# Editing a minibinder against a Nitrospirota helix-hairpin-helix protein

The target is a helix-hairpin-helix DNA-binding motif class 1 domain-containing protein from an unclassified Nitrospirota bacterium, or possibly one domain of it. The site is an exposed beta strand and the surface around it, and the binder has 77 residues.

Target: MSLTPAGCSWLMPWPARYLAQATGSATQEQVAQQLEPPQIERSLDDGETVWEYRYTGVSSPMLLPITEVWCVEYRLVFDQQTVLRHWLRKDCSQLLDINSASADDLKTLPGIRVADVNRIIAGRPYSSKDELVQREIVPQAIWDEIKEKIIAKPNR

Starting binder: MAKTLKEITIPVDDYGEVDVFFKLPDGKTISARFDIDEDLPNGVSLLSLRVSDDDDDDDYEIEASLDDDGRLHIKVV

Here is the predicted structure of the unmutated complex.
């Protein structure tokens, strides 16, 4: 059962809308003109170049005093001729990287208190998110509420 | 071996769902969603596939695996 509608291409937000057009034709220079220089650039062994963008922001649903934090990551792969060949997108809105998230971002986790945030930051780095409970950084009750909202990115 | 229409490799940082976008040789655009999880066979499973020509997906098969360096290998057959 595919729950993904084939759908509504009109709903692709920028920059995905641009990247869909750009795949196979845009060069690094052209992409940088549209998206600005990447936050991270690295080279792969085969001569390809990887650019990474992370976009975050805050929004309030209409008529509600609720603030939503959103996060999306884009990773672009350019060939040896600097042409964009493929890209990925990851929704990071609901997953916080416990190795790099700011204190303010960590405070958005359900049940989290300032003391928990301080212990999380002080205990970095983490090899896996399970360390939060294994090392008693957070109580089990807090862990049960946040474990599916966090990640621990490996040291690369 | 089976005929390969496209093969790509893209590094991924961590586990969870990702959307990958690329073009086939005939110009059709693939949008594929994967779940990256070390407990899965090959570290990854395909959750959904969409092809740009407006129709349901055709008879494309996706083979995917995560290597020890954290690179997602995708092969379209």
């Amino acid at each position: 059962m595919s729950l993904t509608p084939a759908g509504c291409s009109w709903l692709m937000p920028w920059p995905a809308r641009y990247l869909a057009q750009a795949t196979g034709s845009a060069t690094q220079e052209q992409v940088a003109q549209q998206l600005e220089p990447p936050q991270i650039e690295r080279s792969l062994d085969d001569g390809e170049t990887v650019w990474e963008y992370r976009y975050t922001g805050v929004s309030s649903p209409m008529l509600l005093p609720i603030t939503e934090v959103w996060c999306v990551e884009y990773r672009l792969v350019f060939d040896q001729q600097t042409v964009l060949r493929h890209w990925l997108r990851k929704d990071c809105s609901q997953l916080l990287d416990i190795n790099s998230a700011s204190a303010d971002d960590l405070k958005t986790l359900p049940g989290i208190r300032v003391a928990d945030v301080n212990r999380i930051i002080a205990g970095r780095p983490y090899s896996s998110k399970d360390e939060l409970v294994q090392r008693e950084i957070v109580p089990q009750a807090i862990w049960d509420e946040i474990k599916e909202k966090i990640i621990a990115k490996p040291n690369r | 071996m089976a005929k390969t229409l496209k093969e790509i490799t893209i590094p991924v940082d961590d586990y969870g769902e990702v959307d990958v976008f690329f073009k086939l040789p005939d110009g059709k655009t693939i949008s594929a969603r994967f779940d990256i999880d070390e407990d899965l066979p090959n570290g990854v499973s395909l959750l959904s596939l969409r092809v740009s020509d407006d129709d349901d997906d055709d008879d494309y098969e996706i083979e995917a695996s995560l290597d020890d360096d954290g690179r997602l290998h995708i092969k379209v057959v």

Every structure and outcome here comes from prediction, so treat the effects on binding as reasonable guesses rather than measurements.

The target's strand runs from R85 to K90, with V77, R75 and R42 nearby. At the start, the binder's second strand pairs with it through D19 and F21, while I8 and I10 on the binder's first strand lie against target H86. Each mutant is made from the running best and compared with it.

## I8V

With I8V, the modelled interaction gets stronger, and this mutant becomes the running best. Binder position 8 rests against target H86 with either side chain. Valine is one carbon smaller and keeps the beta branching that suits a strand, but the unchanged contact doesn't explain the gain.

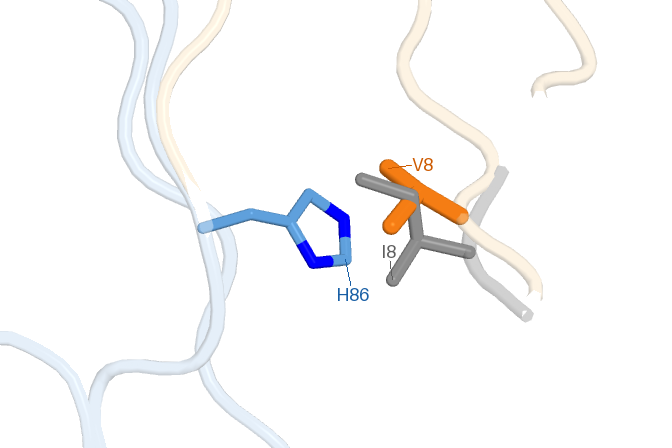
I8V beside target H86, with the old side chain gray, the new one orange and target residues blue. Dashes in these pictures mark polar contacts in a single prediction; only those that persist from model to model count as bonds in the text.

## I10V/L49V

The I10V/L49V mutant is far inferior by the score. Binder I10 reaches across target R75, V77, H86, W87 and L88, whereas valine keeps only L88. Binder V20 also loses target L88. Position 49 has no steady target contact either way, so the shrunken packing at position 10 is the likelier cause, though this pair can't establish that.

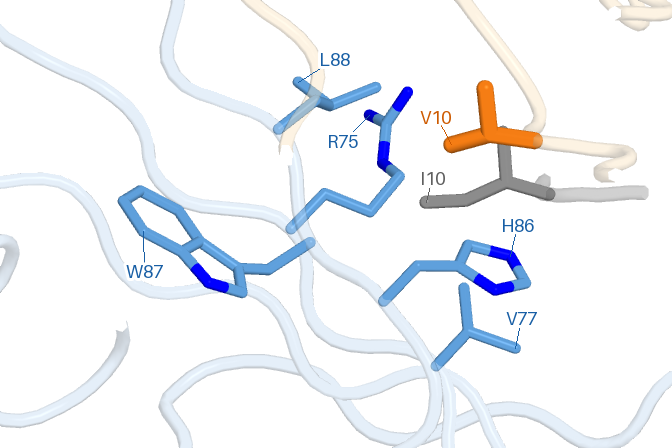
I10V with target R75, V77, H86, W87 and L88.

## D19E

D19E leaves the score about level and isn't kept. On the binder's second strand, glutamate preserves both the backbone hydrogen bonding and the salt bridge with target R89. Binder V18 and V20 lose touch with target L88, but binder R33 no longer sits near the like charge of target R89. The longer acid appears tolerable.

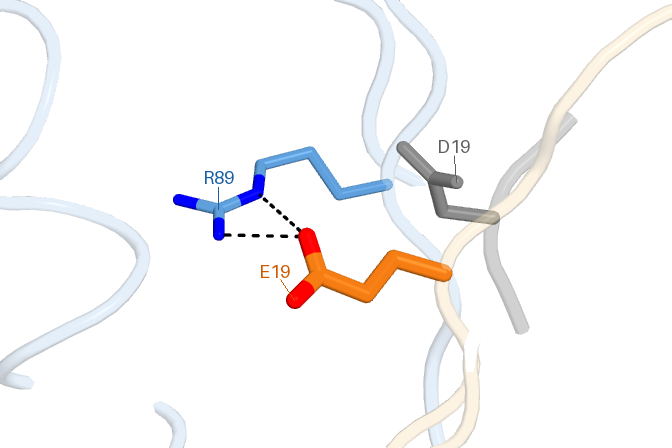
D19E next to target R89.

## I10V

Made alone, I10V gives a much weaker modelled interaction. Valine holds target H86 and L88 but gives up R75, V77 and W87, and binder V20 again leaves L88. This edit can therefore account for the earlier double mutant's drop. In this background, isoleucine's extra carbon seems needed to span the patch.

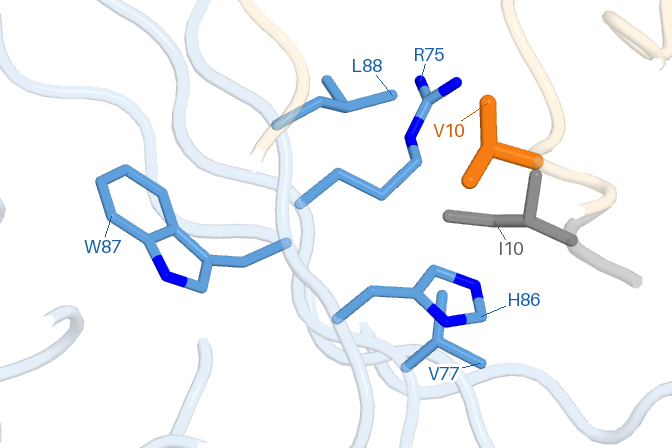
I10V among target R75, V77, H86, W87 and L88.

## F21M

F21M is far inferior by the score, and the model can no longer place the binder reliably. Binder F21 lies against target W87 and R89 while its backbone pairs with W87. A flat, rigid ring suits tryptophan and arginine neighbours, and flexible methionine probably can't supply the same surface.

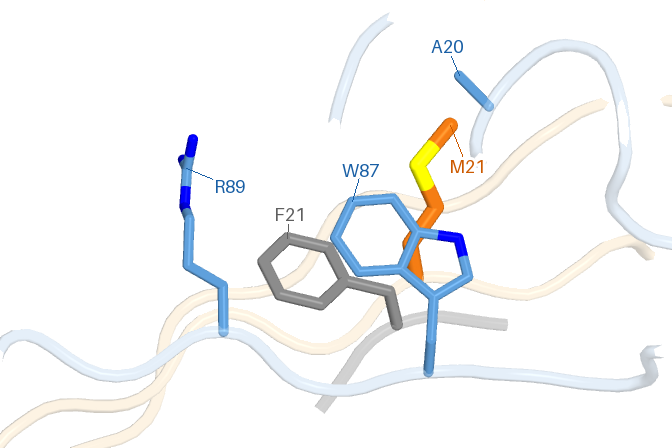
F21M with target A20, W87 and R89.

## G16Q/R71G

The modelled interaction gets much weaker with G16Q/R71G, leaving no dependable docking arrangement. Binder G16 is a loop residue without a steady target contact, while binder R71 forms a salt bridge with target D45. Losing that bridge, loosening a strand with glycine or restricting the loop could each matter, and this mutant doesn't separate them.

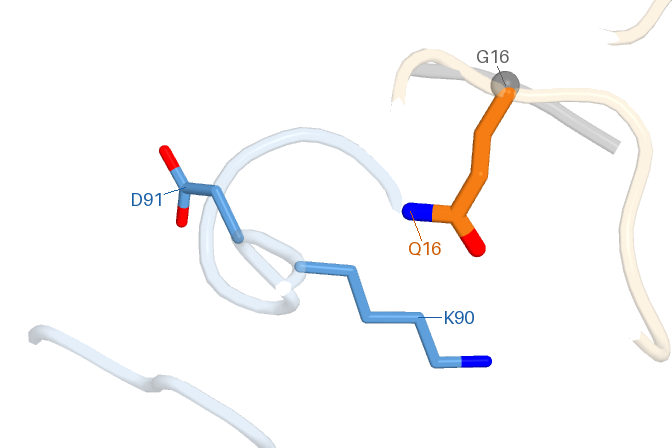
G16Q near target K90 and D91.

## D19Y

D19Y comes out far inferior by the score, with the binder's placement uncertain. Tyrosine puts a bulky, neutral ring where aspartate pairs with target R89. Since glutamate is tolerated, the missing negative charge is a plausible cause, although size may contribute.

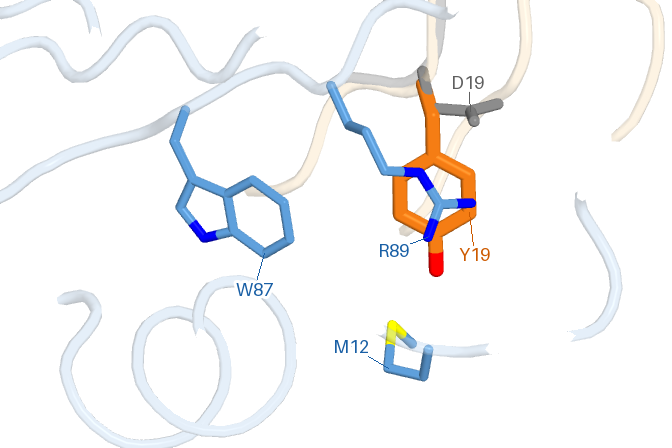
D19Y with target M12, W87 and R89.

## T29L

T29L makes the modelled interaction stronger and joins I8V in the running best. Threonine, on the binder's third strand, has no lasting contact with the target, but leucine reaches A20 in a target helix. A longer nonpolar side chain suits alanine's methyl group, and this apparently outweighs binder V20 losing target L88.

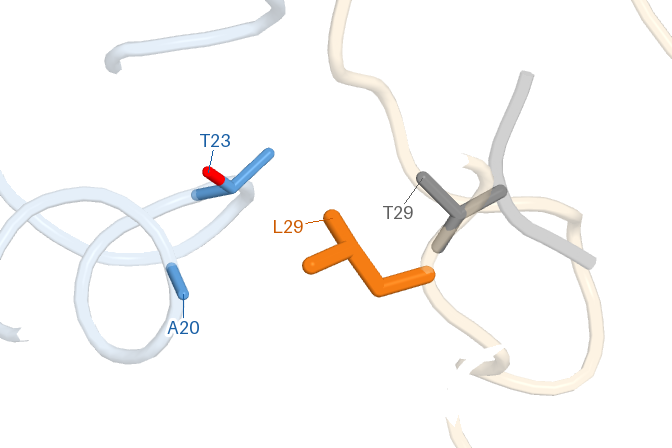
T29L beside target A20 and T23.

## I10V/D19E

By the score, I10V/D19E is inferior. Binder V10 keeps target H86 and L88 but loses V77 and W87, while E19 retains its bonds to target R89 and also rests against it. Elsewhere, binder D14 gains a salt bridge to target K90, and binder L29 and S52 meet target W10. These additions apparently don't make up for the thinner packing, which includes binder P11 leaving target L44.

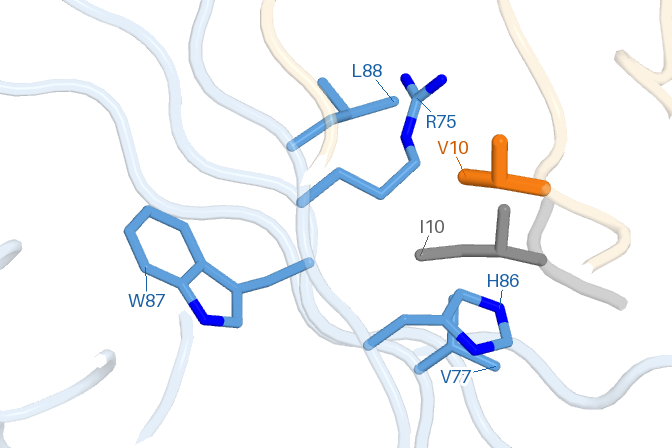
I10V with target R75, V77, H86, W87 and L88.

## D13N/D19L

With D13N/D19L, the modelled interaction gets far weaker and no trustworthy complex emerges. Binder D13, in the loop after the first strand, forms a salt bridge with target R75, as D19 does with target R89. Neutralizing both plausibly leaves this basic surface poorly matched, but each edit's share is unknown.

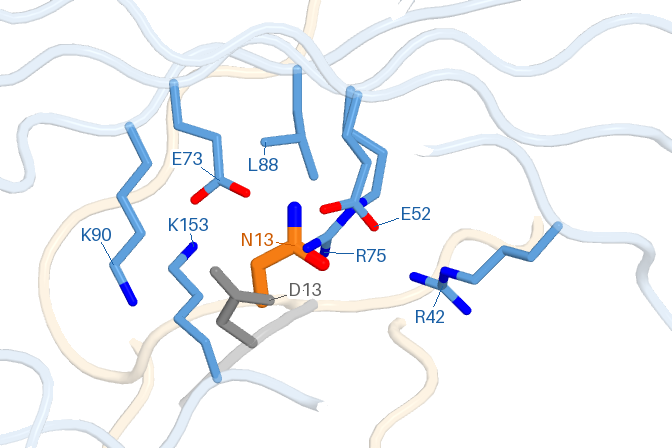
D13N laid onto the earlier design's pose, with target residues including R42, E52, R75 and K90.

## D13E

D13E scores about the same as the running best and isn't carried forward. Glutamate keeps the salt bridge with target R75, but its longer reach brings it near the like charge of target E52. Binder D14 also loses target I151. Either acid seems to serve here.

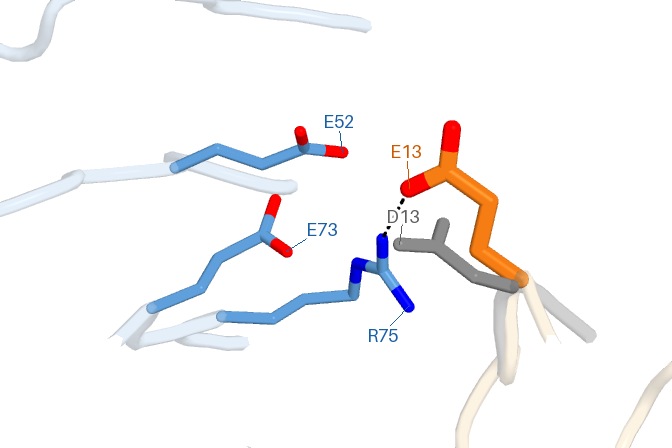
D13E with target E52, E73 and R75, the old binder laid onto the new pose.

## K23H

The modelled interaction is much weaker for K23H, and the docking becomes uncertain. Binder K23, on the second strand, lies along target T23 and hydrogen bonds to its backbone. Histidine is shorter, stiffer and mostly neutral, so it may be unable to reach the same spot.

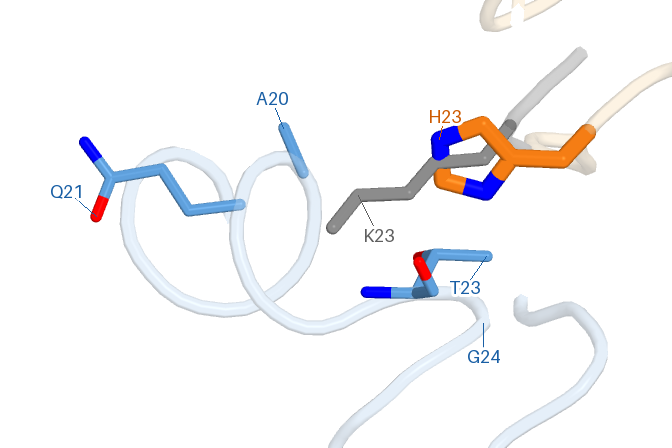
K23H near target A20, Q21, T23 and G24.

## V8I

Restoring isoleucine with V8I makes little difference to the score, so V8 stays. Both residues lean on target H86, and binder L29 picks up target T23 in the mutant. The earlier advantage of valine evidently doesn't hold in every background.

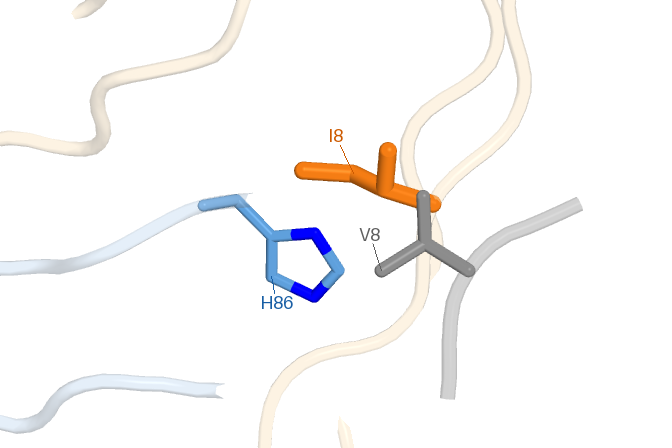
V8I beside target H86.

## P11K

P11K is far inferior by the score. The backbone hydrogen bond to target R75 survives, but proline's packing against target L44 goes, as does binder D14's contact with target I151. Lysine also brings positive charge to an arginine-rich area and removes proline's backbone constraint, either of which could add to the loss.

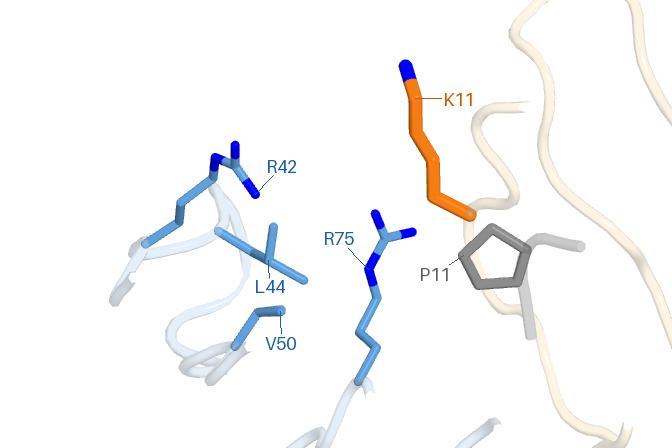
P11K with target R42, L44, V50 and R75.

## I10V/D13E

The modelled interaction gets stronger with I10V/D13E, and both edits enter the running best. The binder shifts on the target. Binder V10 again covers only target H86 and L88, but E13 now forms salt bridges with both target R42 and R75, despite lying near target E52.

In the new pose, binder P11 trades target L44 for V77, the residue that position 10 gives up. Binder V12 gains a backbone hydrogen bond to target R75 and packs against target L88, while binder V8 leaves target H86. Neither edit helps when tried alone, so the likely explanation is that together they allow a different seating in which neighbours compensate for the smaller valine.

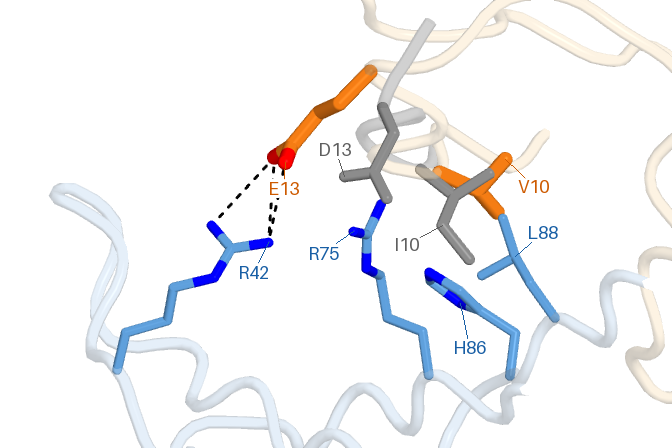
I10V/D13E with target R42, R75, H86 and L88, the old binder laid onto the new pose.

## D19V/F21N

D19V/F21N is far inferior by the score, and the model finds no convincing placement. Valine can't replace binder D19's salt bridge to target R89, and small, polar asparagine lacks the ring that binder F21 sets against target M12, W87 and R89. Both positions have proved sensitive alone, so either edit could be responsible.

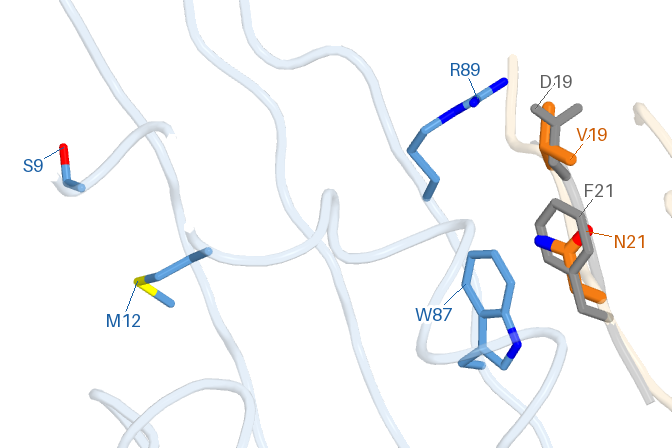
D19V/F21N with target S9, M12, W87 and R89.

## G16H

G16H leaves the modelled interaction essentially unchanged and isn't adopted. Glycine in this binder loop only grazes target K90, whereas histidine touches and hydrogen bonds to target E148. Binder Y15 gains contacts with target E73 and R75 but loses its backbone hydrogen bond to K90, and binder V12 leaves target L88. The exchanges may simply cancel, and glycine is evidently not essential here.

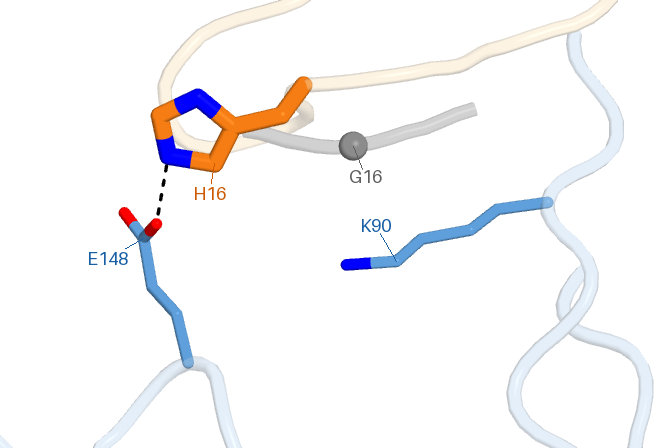
G16H near target K90 and E148.

## V12F/D19E

For V12F/D19E, the modelled interaction gets much weaker. Binder V12 hydrogen bonds through its backbone to target R75 and nestles against target L88, but phenylalanine only skims both. Binder E19 keeps all of aspartate's contacts with target R89. That points to a ring too bulky for the loop's seating, although V12F isn't tested alone.

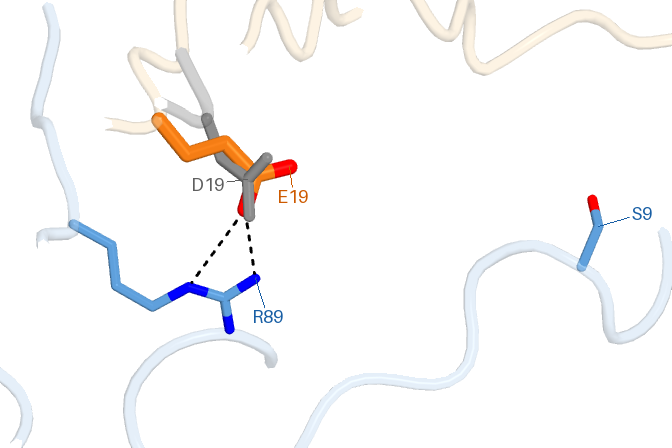
D19E with target S9 and R89.

## R33E

R33E is inferior by the score, so the running best stands. Arginine on the binder's third strand only brushes target S9 and W10, and glutamate makes no consistent contact. Binder V12 and V20 lose target L88, and binder D19 stops packing against target R89. The effect may be indirect, since position 33's own contacts explain little.

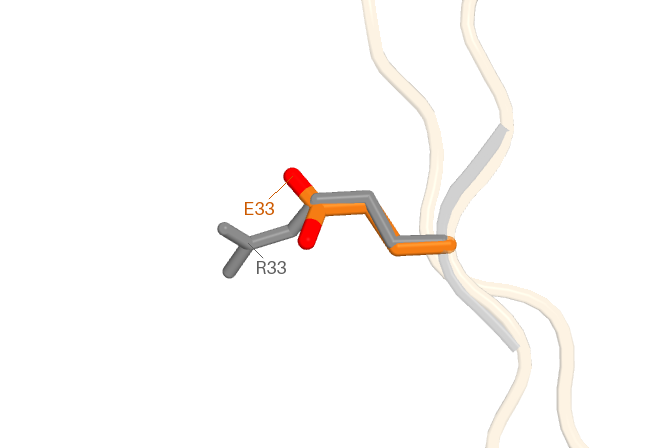
R33E, with the old binder laid onto the new pose and no target residue close enough to draw.

## I8V/I10V/D13E/T29L

The best design overall carries I8V/I10V/D13E/T29L. It is far superior to the starting binder by the score, and its interface is predicted with confidence.

Final binder: MAKTLKEVTVPVEDYGEVDVFFKLPDGKLISARFDIDEDLPNGVSLLSLRVSDDDDDDDYEIEASLDDDGRLHIKVV

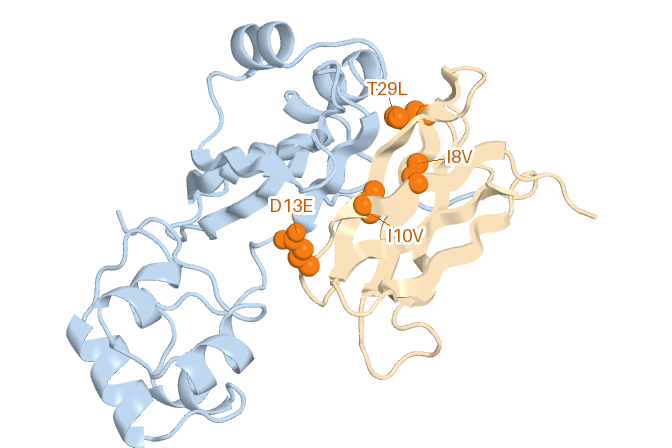
The whole final complex, with the target pale blue, the binder pale orange and the side chains that differ from the start as orange spheres.

## What this target wants from a binder

The predictions favor a binder strand that pairs with target W87 and R89. Binder position 19 should be acidic to meet R89, and position 21 does best with phenylalanine against target M12, W87 and R89. Lysine at binder position 23 reaches the backbone of target T23, and leucine at 29 adds a nonpolar contact with target A20.

On the other side of that strand, the predictions favor compact nonpolar residues at binder positions 10 to 12, covering target V77, H86 and L88, followed by an acid at 13 for target R42 and R75. Choose positions 10 and 13 together: isoleucine at 10 works with either acid, while valine does well only alongside E13. Binder positions 8 and 16 have some latitude.

The models argue against removing the acid at binder position 19, swapping F21 for methionine or K23 for histidine, and putting lysine at 11 or glutamate at 33. A bulky ring at 12 is also suspect, though it is seen only in a double mutant.